# Fitting an antibody to a bacterial inorganic diphosphatase

Let's begin with the surface our antibody Fv covers on this bacterial inorganic diphosphatase: a lysine-rich helix, the strand leading into it, and some neighbouring loops and strands. Every structure and binding change here comes from a computer model's assessment of the interface, and none is measured.

Here is the target: MAKKSNTNSGDPTRLKPFNGKNGKNGGVVHAVIETPMGSRNKFKYDEEIGFFKLSGVLPQGMMFPHAFGFIPQTRAADGDPEDVLVIMDEPAFTGCVVPTRLLGVIEAEQTEDGKTKRNDRLIAVAANSRNFFDFQSLDDLNDNMLKEIEQFFVNYNKEKGKKFKVLARKGPKQAWKLLKKSHKAD

And here is the starting antibody: VH: QVQLQQSGAELAKPGASVNLSCKASGYTFTKYDIHWVKQRPGQGLEWIGYILPEDEITSYNQQFKDKATLTADKSSSTAYMQLSRLTYEDSSVYYCARSVFDEEDNTDWFDVWGTGTTVTVSS VL: DVLMTQIPLSLPVSLGDQASISCRSSQNLQKGIRPPSLEWYLQKPGQSPKLLIYKVSDRFSGVPDRFSGSGSGTDFTLKISRVEAEDLGVYYCFQSSHDPSTFGSGTKLEIK

Backbone model:
Amino acid sequence: MAKKSNTNSGDPTRLKPFNGKNGKNGGVVHAVIETPMGSRNKFKYDEEIGFFKLSGVLPQGMMFPHAFGFIPQTRAADGDPEDVLVIMDEPAFTGCVVPTRLLGVIEAEQTEDGKTKRNDRLIAVAANSRNFFDFQSLDDLNDNMLKEIEQFFVNYNKEKGKKFKVLARKGPKQAWKLLKKSHKAD
Amino acid sequence: QVQLQQSGAELAKPGASVNLSCKASGYTFTKYDIHWVKQRPGQGLEWIGYILPEDEITSYNQQFKDKATLTADKSSSTAYMQLSRLTYEDSSVYYCARSVFDEEDNTDWFDVWGTGTTVTVSS
Amino acid sequence: DVLMTQIPLSLPVSLGDQASISCRSSQNLQKGIRPPSLEWYLQKPGQSPKLLIYKVSDRFSGVPDRFSGSGSGTDFTLKISRVEAEDLGVYYCFQSSHDPSTFGSGTKLEIK
Repeated sequence: MAKKSNTNSGDPTRLKPFNGKNGKNGGVVHAVIETPMGSRNKFKYDEEIGFFKLSGVLPQGMMFPHAFGFIPQTRAADGDPEDVLVIMDEPAFTGCVVPTRLLGVIEAEQTEDGKTKRNDRLIAVAANSRNFFDFQSLDDLNDNMLKEIEQFFVNYNKEKGKKFKVLARKGPKQAWKLLKKSHKAD
Repeated sequence: QVQLQQSGAELAKPGASVNLSCKASGYTFTKYDIHWVKQRPGQGLEWIGYILPEDEITSYNQQFKDKATLTADKSSSTAYMQLSRLTYEDSSVYYCARSVFDEEDNTDWFDVWGTGTTVTVSS
Repeated sequence: DVLMTQIPLSLPVSLGDQASISCRSSQNLQKGIRPPSLEWYLQKPGQSPKLLIYKVSDRFSGVPDRFSGSGSGTDFTLKISRVEAEDLGVYYCFQSSHDPSTFGSGTKLEIK
């Protein structure tokens, strides 16, 4: 198996997320897909066992509207890698590494048991997309699509006994700066 | 004191290219983003795009995507904008500006502007 | 692109007058509950623009308190309580809530 860096083989959280200069419109960043678009099953990488694990099942009639995963070599405030929602033409599979371009971030808070913390959601597009190859920011998505994404996260958290409150929608520069702040190089 | 020193006036023919420079001093160049702004004679301001010098990440207003190329040289603390395939409509004053980023609100604003470079495109 | 329309385009005043400059966006700049990215810049004749107000209403360091900004949604206002000679020039609003970032059309503040 050939590798581009001296990262731990088989641990997707340690993959190199960046490739240096990436062109005119934001950088390409690698995302590891956990849960594919259209899945009612939620999959998550379990660092203790070193495999992707079924972590839950959504209620009947509810499914992930886009691919959901994480950006490797990152740590959010809760200690997990930064989550990313990846807009794609077709579903990926669990564990797929997808080159993406950041479109922006949905800034949000999550409240559980009276405790509130930031829970921002990076939004990206697959760099190889045929349908979305020329999208550069959240403004390129229609407003209904963005509202549906936001409502999905509200409903998803509600099913887990949590409140999810959207604070703002921010562009790709703000998304990139958030990502760089959470980056923990190996 | 924080300064952005821009290169001198450029006179060019249609179809040529020019390279404009913006040398930063008085601060850590890689900690702030550099934006570029166009101002045609007697007209308002147009945002061109930005570069993040630390990561060399660029973003462009779509109107300028095929016109402008932004680069940065960290060793000389200098940002550059190349304007290609010049037309008479590219005759303008071009400003660079440093942006301050507010991590709490994820917003920025231009706190320091360069002195401007006049580009004149004529036969 | 978000169009930023400033009214008036030209504002003749006497020194000591109150001045009010309007900036209207073609789209709502409020994206969630956080303040929008809206700034005011002043460009004096022969000079580069200078920052006056950021985040709608926050005065930049060294800007006199006779300058105030306000507004929300699509309507924003810059007020100068007592115009002084150093206040003359062209005022621009600027939004970066939507991509691409756009400047307003400009308002020239000048002496009657």

Numbering runs sequentially along each chain. H: and L: mark the antibody's heavy and light chains, and unprefixed residues belong to the target.

The heavy chain faces the helix, including Lys173, Trp176 and Lys177. The light chain meets the strand around Leu167, along with Glu107 and Asp139. We compare each variant with the template, meaning the best design so far.

## 1. L:p.Gly32Asp + L:p.Arg34Ile

In CDR-L1, L:Gly32 grazes Leu167 and Ala168, while L:Arg34 forms a salt bridge with Glu107 and touches Ala168. Changing both brings a predicted decrease in binding, so we keep the template. The model cannot place this variant reliably, and we cannot separate the two changes.

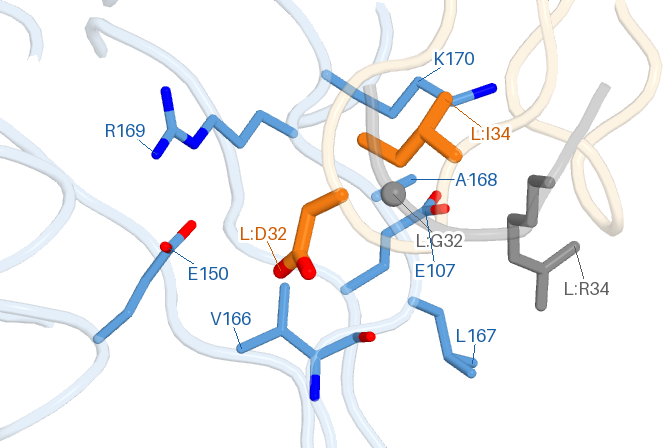
L:p.Gly32Asp + L:p.Arg34Ile overlaid on the template's pose near Glu107, Leu167 and Ala168, with old side chains gray, new ones orange and target residues blue. Here and below, any dashes link polar atoms that lie close in one sampled model; only those that persist from model to model count as bonds in the text.

## 2. H:p.Phe101Tyr

We add a hydroxyl to H:Phe101, a CDR-H3 ring resting against Gln174 and Lys177. The computed binding call is a large gain, and this becomes the template. The tyrosine keeps only the Lys177 contact, so the contacts don't explain the gain.

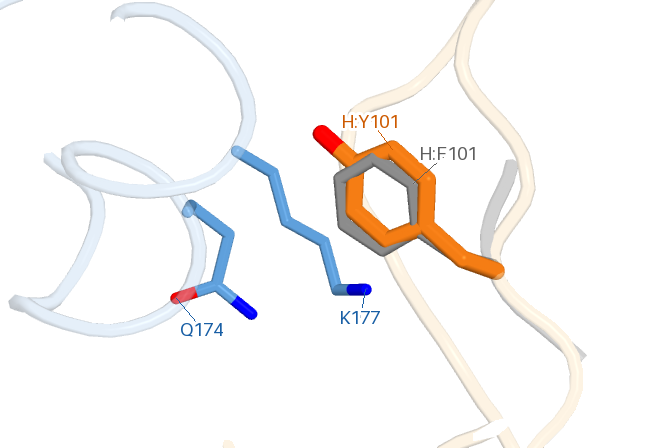
H:p.Phe101Tyr beside Gln174 and Lys177.

## 3. L:p.Ser97Lys

L:Ser97, in CDR-L3, just brushes Asp139. My guess from the prediction is that lysine here greatly weakens binding, so serine stays. No dependable pose emerges; perhaps a long, positive side chain is unwelcome near Arg169.

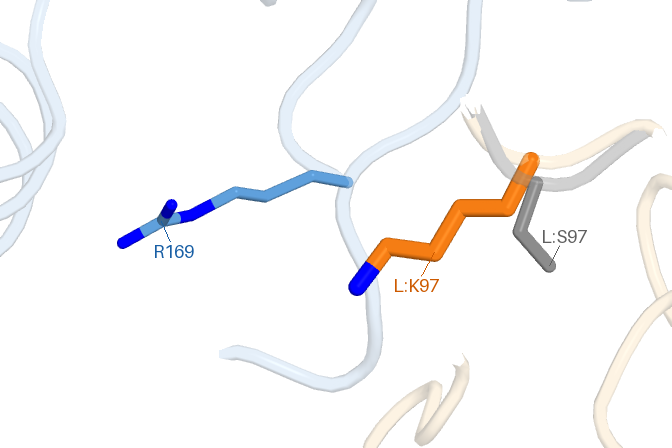
L:p.Ser97Lys overlaid on the template's pose near Arg169.

## 4. H:p.Pro53Val + L:p.Lys31Arg

H:Pro53, in CDR-H2, has no lasting target contact. L:Lys31, in CDR-L1, pairs with Asp139 and lies against Arg169, their backbones hydrogen-bonded. Predicted binding increases, and both changes enter the template. The arginine repeats the lysine's contacts, the valine makes no stable ones, and H:Tyr101 picks up Gln174. We cannot credit either change alone.

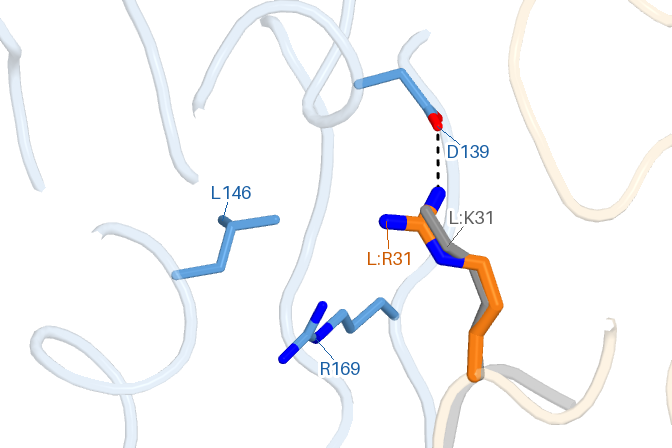
L:p.Lys31Arg among Asp139, Leu146 and Arg169.

## 5. L:p.Arg34Asp

Now we reverse the charge of L:Arg34, which pairs with Glu107, contacts Leu167 and Ala168, and sits near the positive Arg118. The modelled call is essentially no change, and the template stands. The antibody repositions, and the aspartate pairs with Arg118. With opposite charges nearby, this site apparently offers either sign a partner.

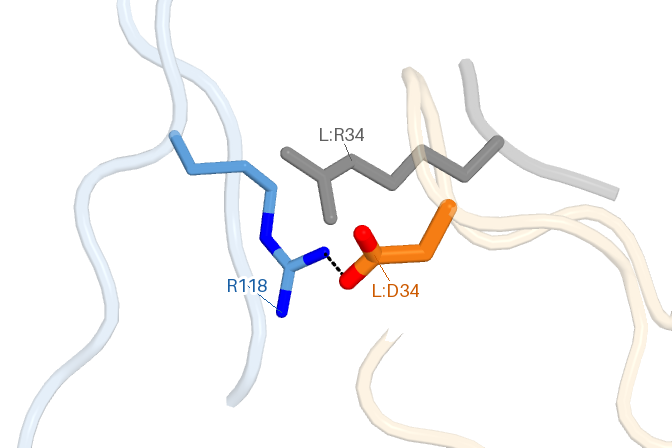
L:p.Arg34Asp beside Arg118, with the template overlaid on the new pose.

## 6. H:p.Tyr50Asp

H:Tyr50, in CDR-H2, leans against Lys173. I expect aspartate to leave binding about the same, so we retain tyrosine. A salt bridge to Lys173 replaces the ring contact, plausibly an even trade, since lysine offers both a hydrocarbon stem and a charged tip.

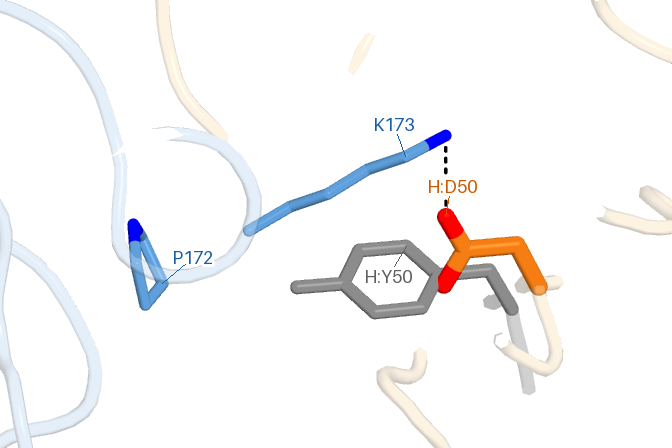
H:p.Tyr50Asp beside Pro172 and Lys173.

## 7. H:p.Leu52Lys

Nearby, H:Leu52 nestles against Lys173 and Trp176. With lysine, predicted binding drops sharply, and we discard the variant. Its placement is uncertain, but exchanging a hydrophobic contact for positive charge beside this lysine-rich helix probably invites repulsion.

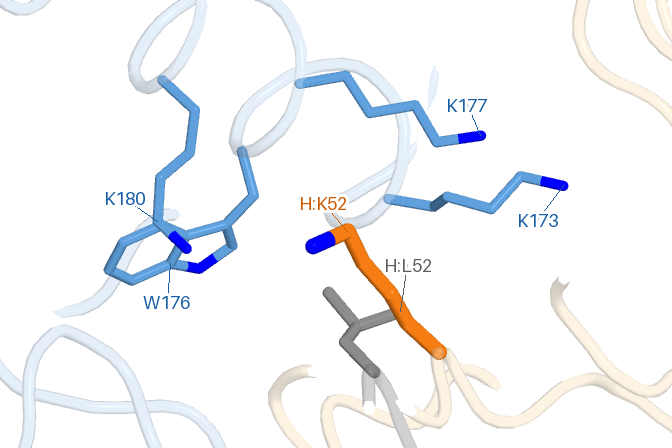
H:p.Leu52Lys near Lys173, Trp176, Lys177 and Lys180.

## 8. L:p.His98Phe

In CDR-L3, L:His98 lies against Asp139 and hydrogen-bonds to it. For phenylalanine, the computed call is a large loss, so histidine stays. The new ring, unable to form that bond, only skims Arg169. The antibody also moves, and CDR-H3 loses hydrogen bonds to Glu107 and Lys170.

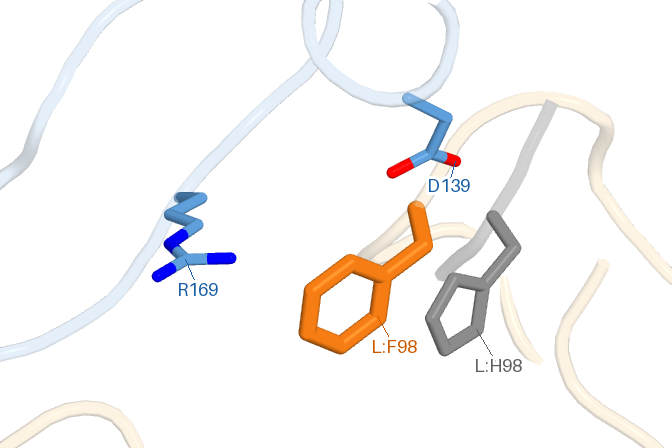
L:p.His98Phe near Asp139 and Arg169.

## 9. L:p.His98Gly

What if we remove that Asp139-binding side chain altogether? My guess, following the model, is that glycine weakens binding, and the template holds. Only a faint Asp139 contact remains. Both replacements lose the hydrogen bond, suggesting that it matters; phenylalanine may fare worse because its bulk must also be accommodated.

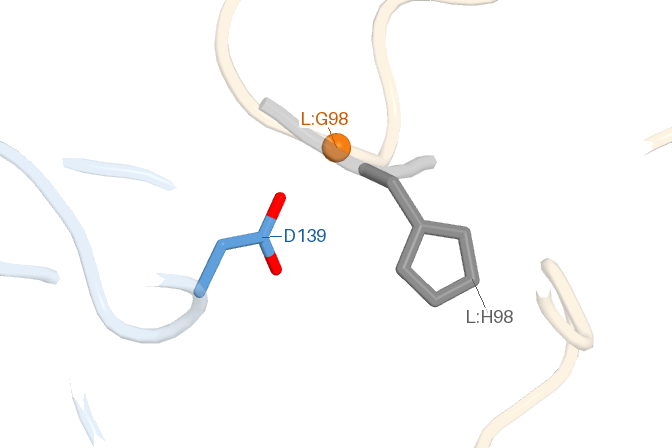
L:p.His98Gly beside Asp139.

## 10. H:p.Asp108Asn

H:Asp108, in CDR-H3, forms a salt bridge with Lys173. With asparagine, the predicted change in binding is a large decrease, and we keep aspartate. The model settles on no convincing arrangement. Since these side chains are similar in size, the missing charge is the likely cause.

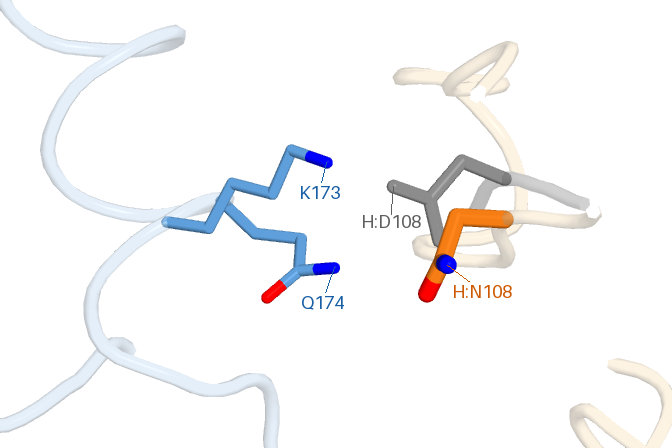
H:p.Asp108Asn overlaid on the template's pose near Lys173 and Gln174.

## 11. H:p.Glu56Tyr

H:Glu56, in CDR-H2, makes no persistent target contact. For tyrosine, the modelled binding call is little change, so the template remains. The ring just reaches Gly23, probably too lightly to matter.

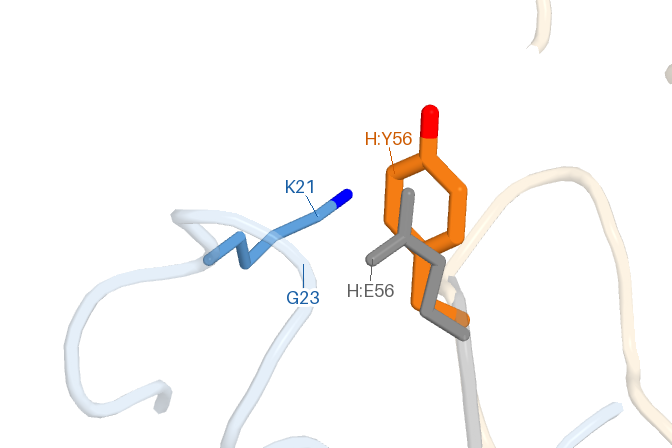
H:p.Glu56Tyr near Lys21 and Gly23.

## 12. H:p.Asp33His + L:p.Arg31Tyr

H:Asp33, in CDR-H1, pairs with Lys177, while L:Arg31 pairs with Asp139 and lies along Arg169. I expect these changes together to weaken binding severely, and neither is kept. There is no trustworthy pose to inspect. Removing both salt bridges is a plausible cause, though we cannot divide the blame.

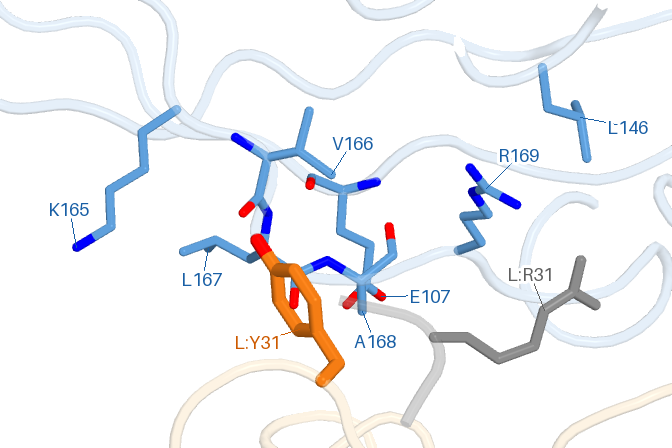
L:p.Arg31Tyr overlaid on the template's pose near Glu107, Leu146 and the strand from Lys165 to Arg169.

## 13. H:p.Glu56His

We return to H:Glu56, which has no steady partner, and try histidine. Predicted binding hardly changes, so glutamate stays. The histidine rests against Lys24, but as with tyrosine, reaching this loop seems to add little.

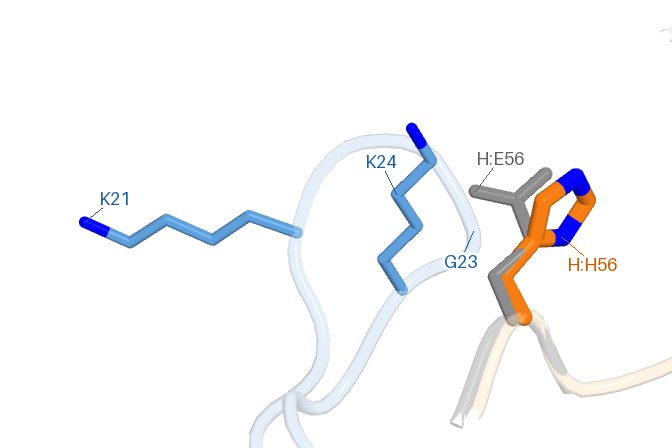
H:p.Glu56His near Lys21, Gly23 and Lys24.

## 14. H:p.Tyr101Phe

H:Tyr101 currently touches Gln174 and Lys177, and we change it back to phenylalanine. The computed call is about even, and tyrosine remains. Phenylalanine touches the same residues, so the hydroxyl looks dispensable in this template. The contacts don't tell us why it helped earlier.

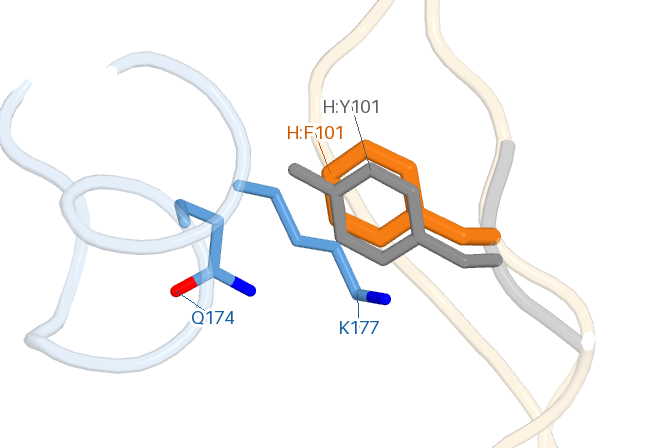
H:p.Tyr101Phe beside Gln174 and Lys177.

## 15. H:p.Asn106Asp

H:Asn106, in CDR-H3, hydrogen-bonds to Glu107, touches Gln174, and bonds to Lys170 through its own backbone. My model-based guess is that aspartate greatly weakens binding, so we leave it out. The antibody sits differently, the aspartate merely grazes Gln174, and L:Arg31 loses its Asp139 salt bridge. Replacing a hydrogen-bond donor with negative charge probably repels Glu107.

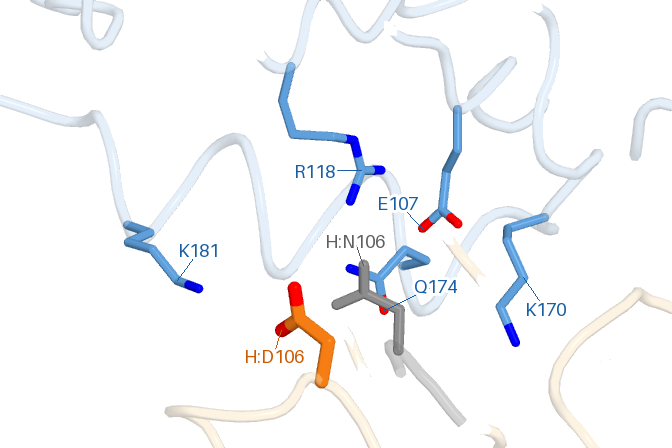
H:p.Asn106Asp among Glu107, Arg118, Lys170, Gln174 and Lys181.

## 16. H:p.Ser59His

H:Ser59, in CDR-H2, has no consistent target contact. With histidine, predicted binding increases, giving us a new template. The ring settles against Gln136 and Pro172, probably filling space that serine cannot reach.

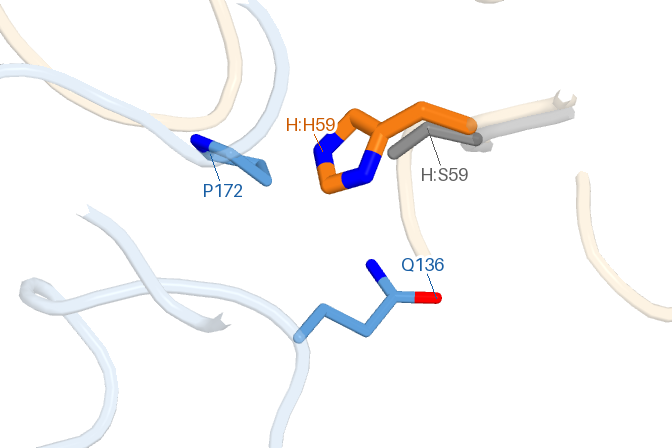
H:p.Ser59His beside Gln136 and Pro172.

## 17. L:p.Arg34Pro

L:Arg34 still pairs with Glu107 and contacts Leu167 and Ala168, close to Arg118. For proline, the modelled call is no appreciable change, and arginine stays. Proline only brushes Leu167 and Ala168. Perhaps arginine's attraction to Glu107 is offset by repulsion from Arg118, making it inexpensive to replace.

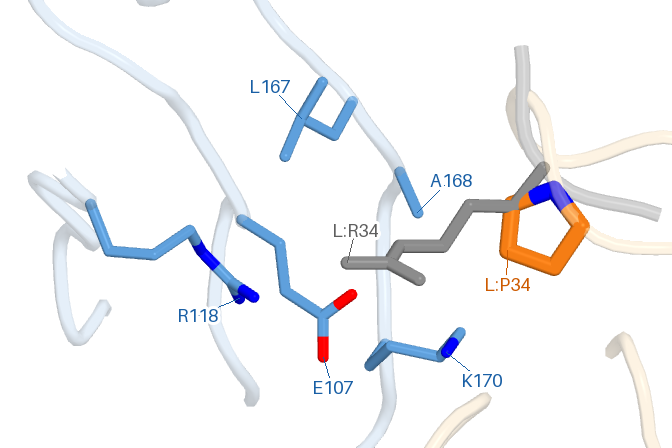
L:p.Arg34Pro near Glu107, Arg118, Leu167 and Ala168.

## What this target wants

Our best design is variant 16, carrying H:p.Pro53Val + H:p.Ser59His + H:p.Phe101Tyr + L:p.Lys31Arg. Its interface is modelled with confidence, and its predicted binding is far better than at the start.

Here is its sequence: VH: QVQLQQSGAELAKPGASVNLSCKASGYTFTKYDIHWVKQRPGQGLEWIGYILVEDEITHYNQQFKDKATLTADKSSSTAYMQLSRLTYEDSSVYYCARSVYDEEDNTDWFDVWGTGTTVTVSS VL: DVLMTQIPLSLPVSLGDQASISCRSSQNLQRGIRPPSLEWYLQKPGQSPKLLIYKVSDRFSGVPDRFSGSGSGTDFTLKISRVEAEDLGVYYCFQSSHDPSTFGSGTKLEIK

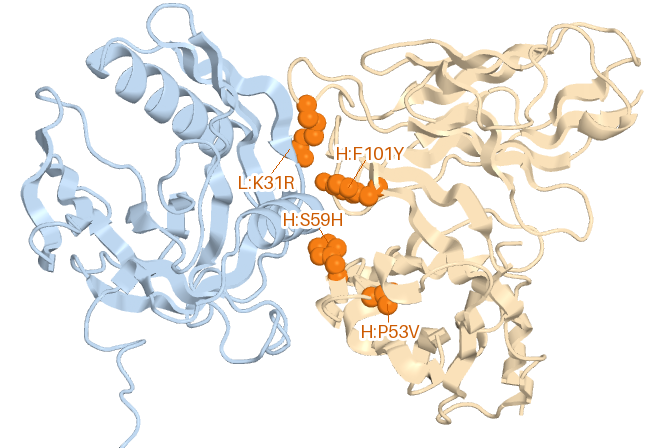
The final complex, with the target pale blue, the antibody pale orange and the side chains that differ from the start as orange spheres.

Along the helix, the predictions favor acids facing lysines, most clearly H:Asp108 at Lys173. H:Asp33 and H:Asp55 pair with Lys177 and Lys180, though neither is tested alone. They also favor hydrophobic H:Leu52 against Trp176, an aromatic ring at H:101 against Lys177, and H:His59 against Gln136 and Pro172.

At the target's acids, they favor hydrogen-bond donors: H:Asn106 for Glu107 and L:His98 for Asp139. A positive side chain at L:31 also pairs with Asp139, though its contribution is never isolated. H:50, H:56 and L:34 tolerate the single changes tried, without gaining from them.

Finally, the predictions argue against lysine at H:52 or L:97, negative charge at H:106, neutralizing H:108, and giving up the hydrogen bond at L:98. The model prefers each side chain matched to its immediate neighbours, even on a surface this rich in positive charge.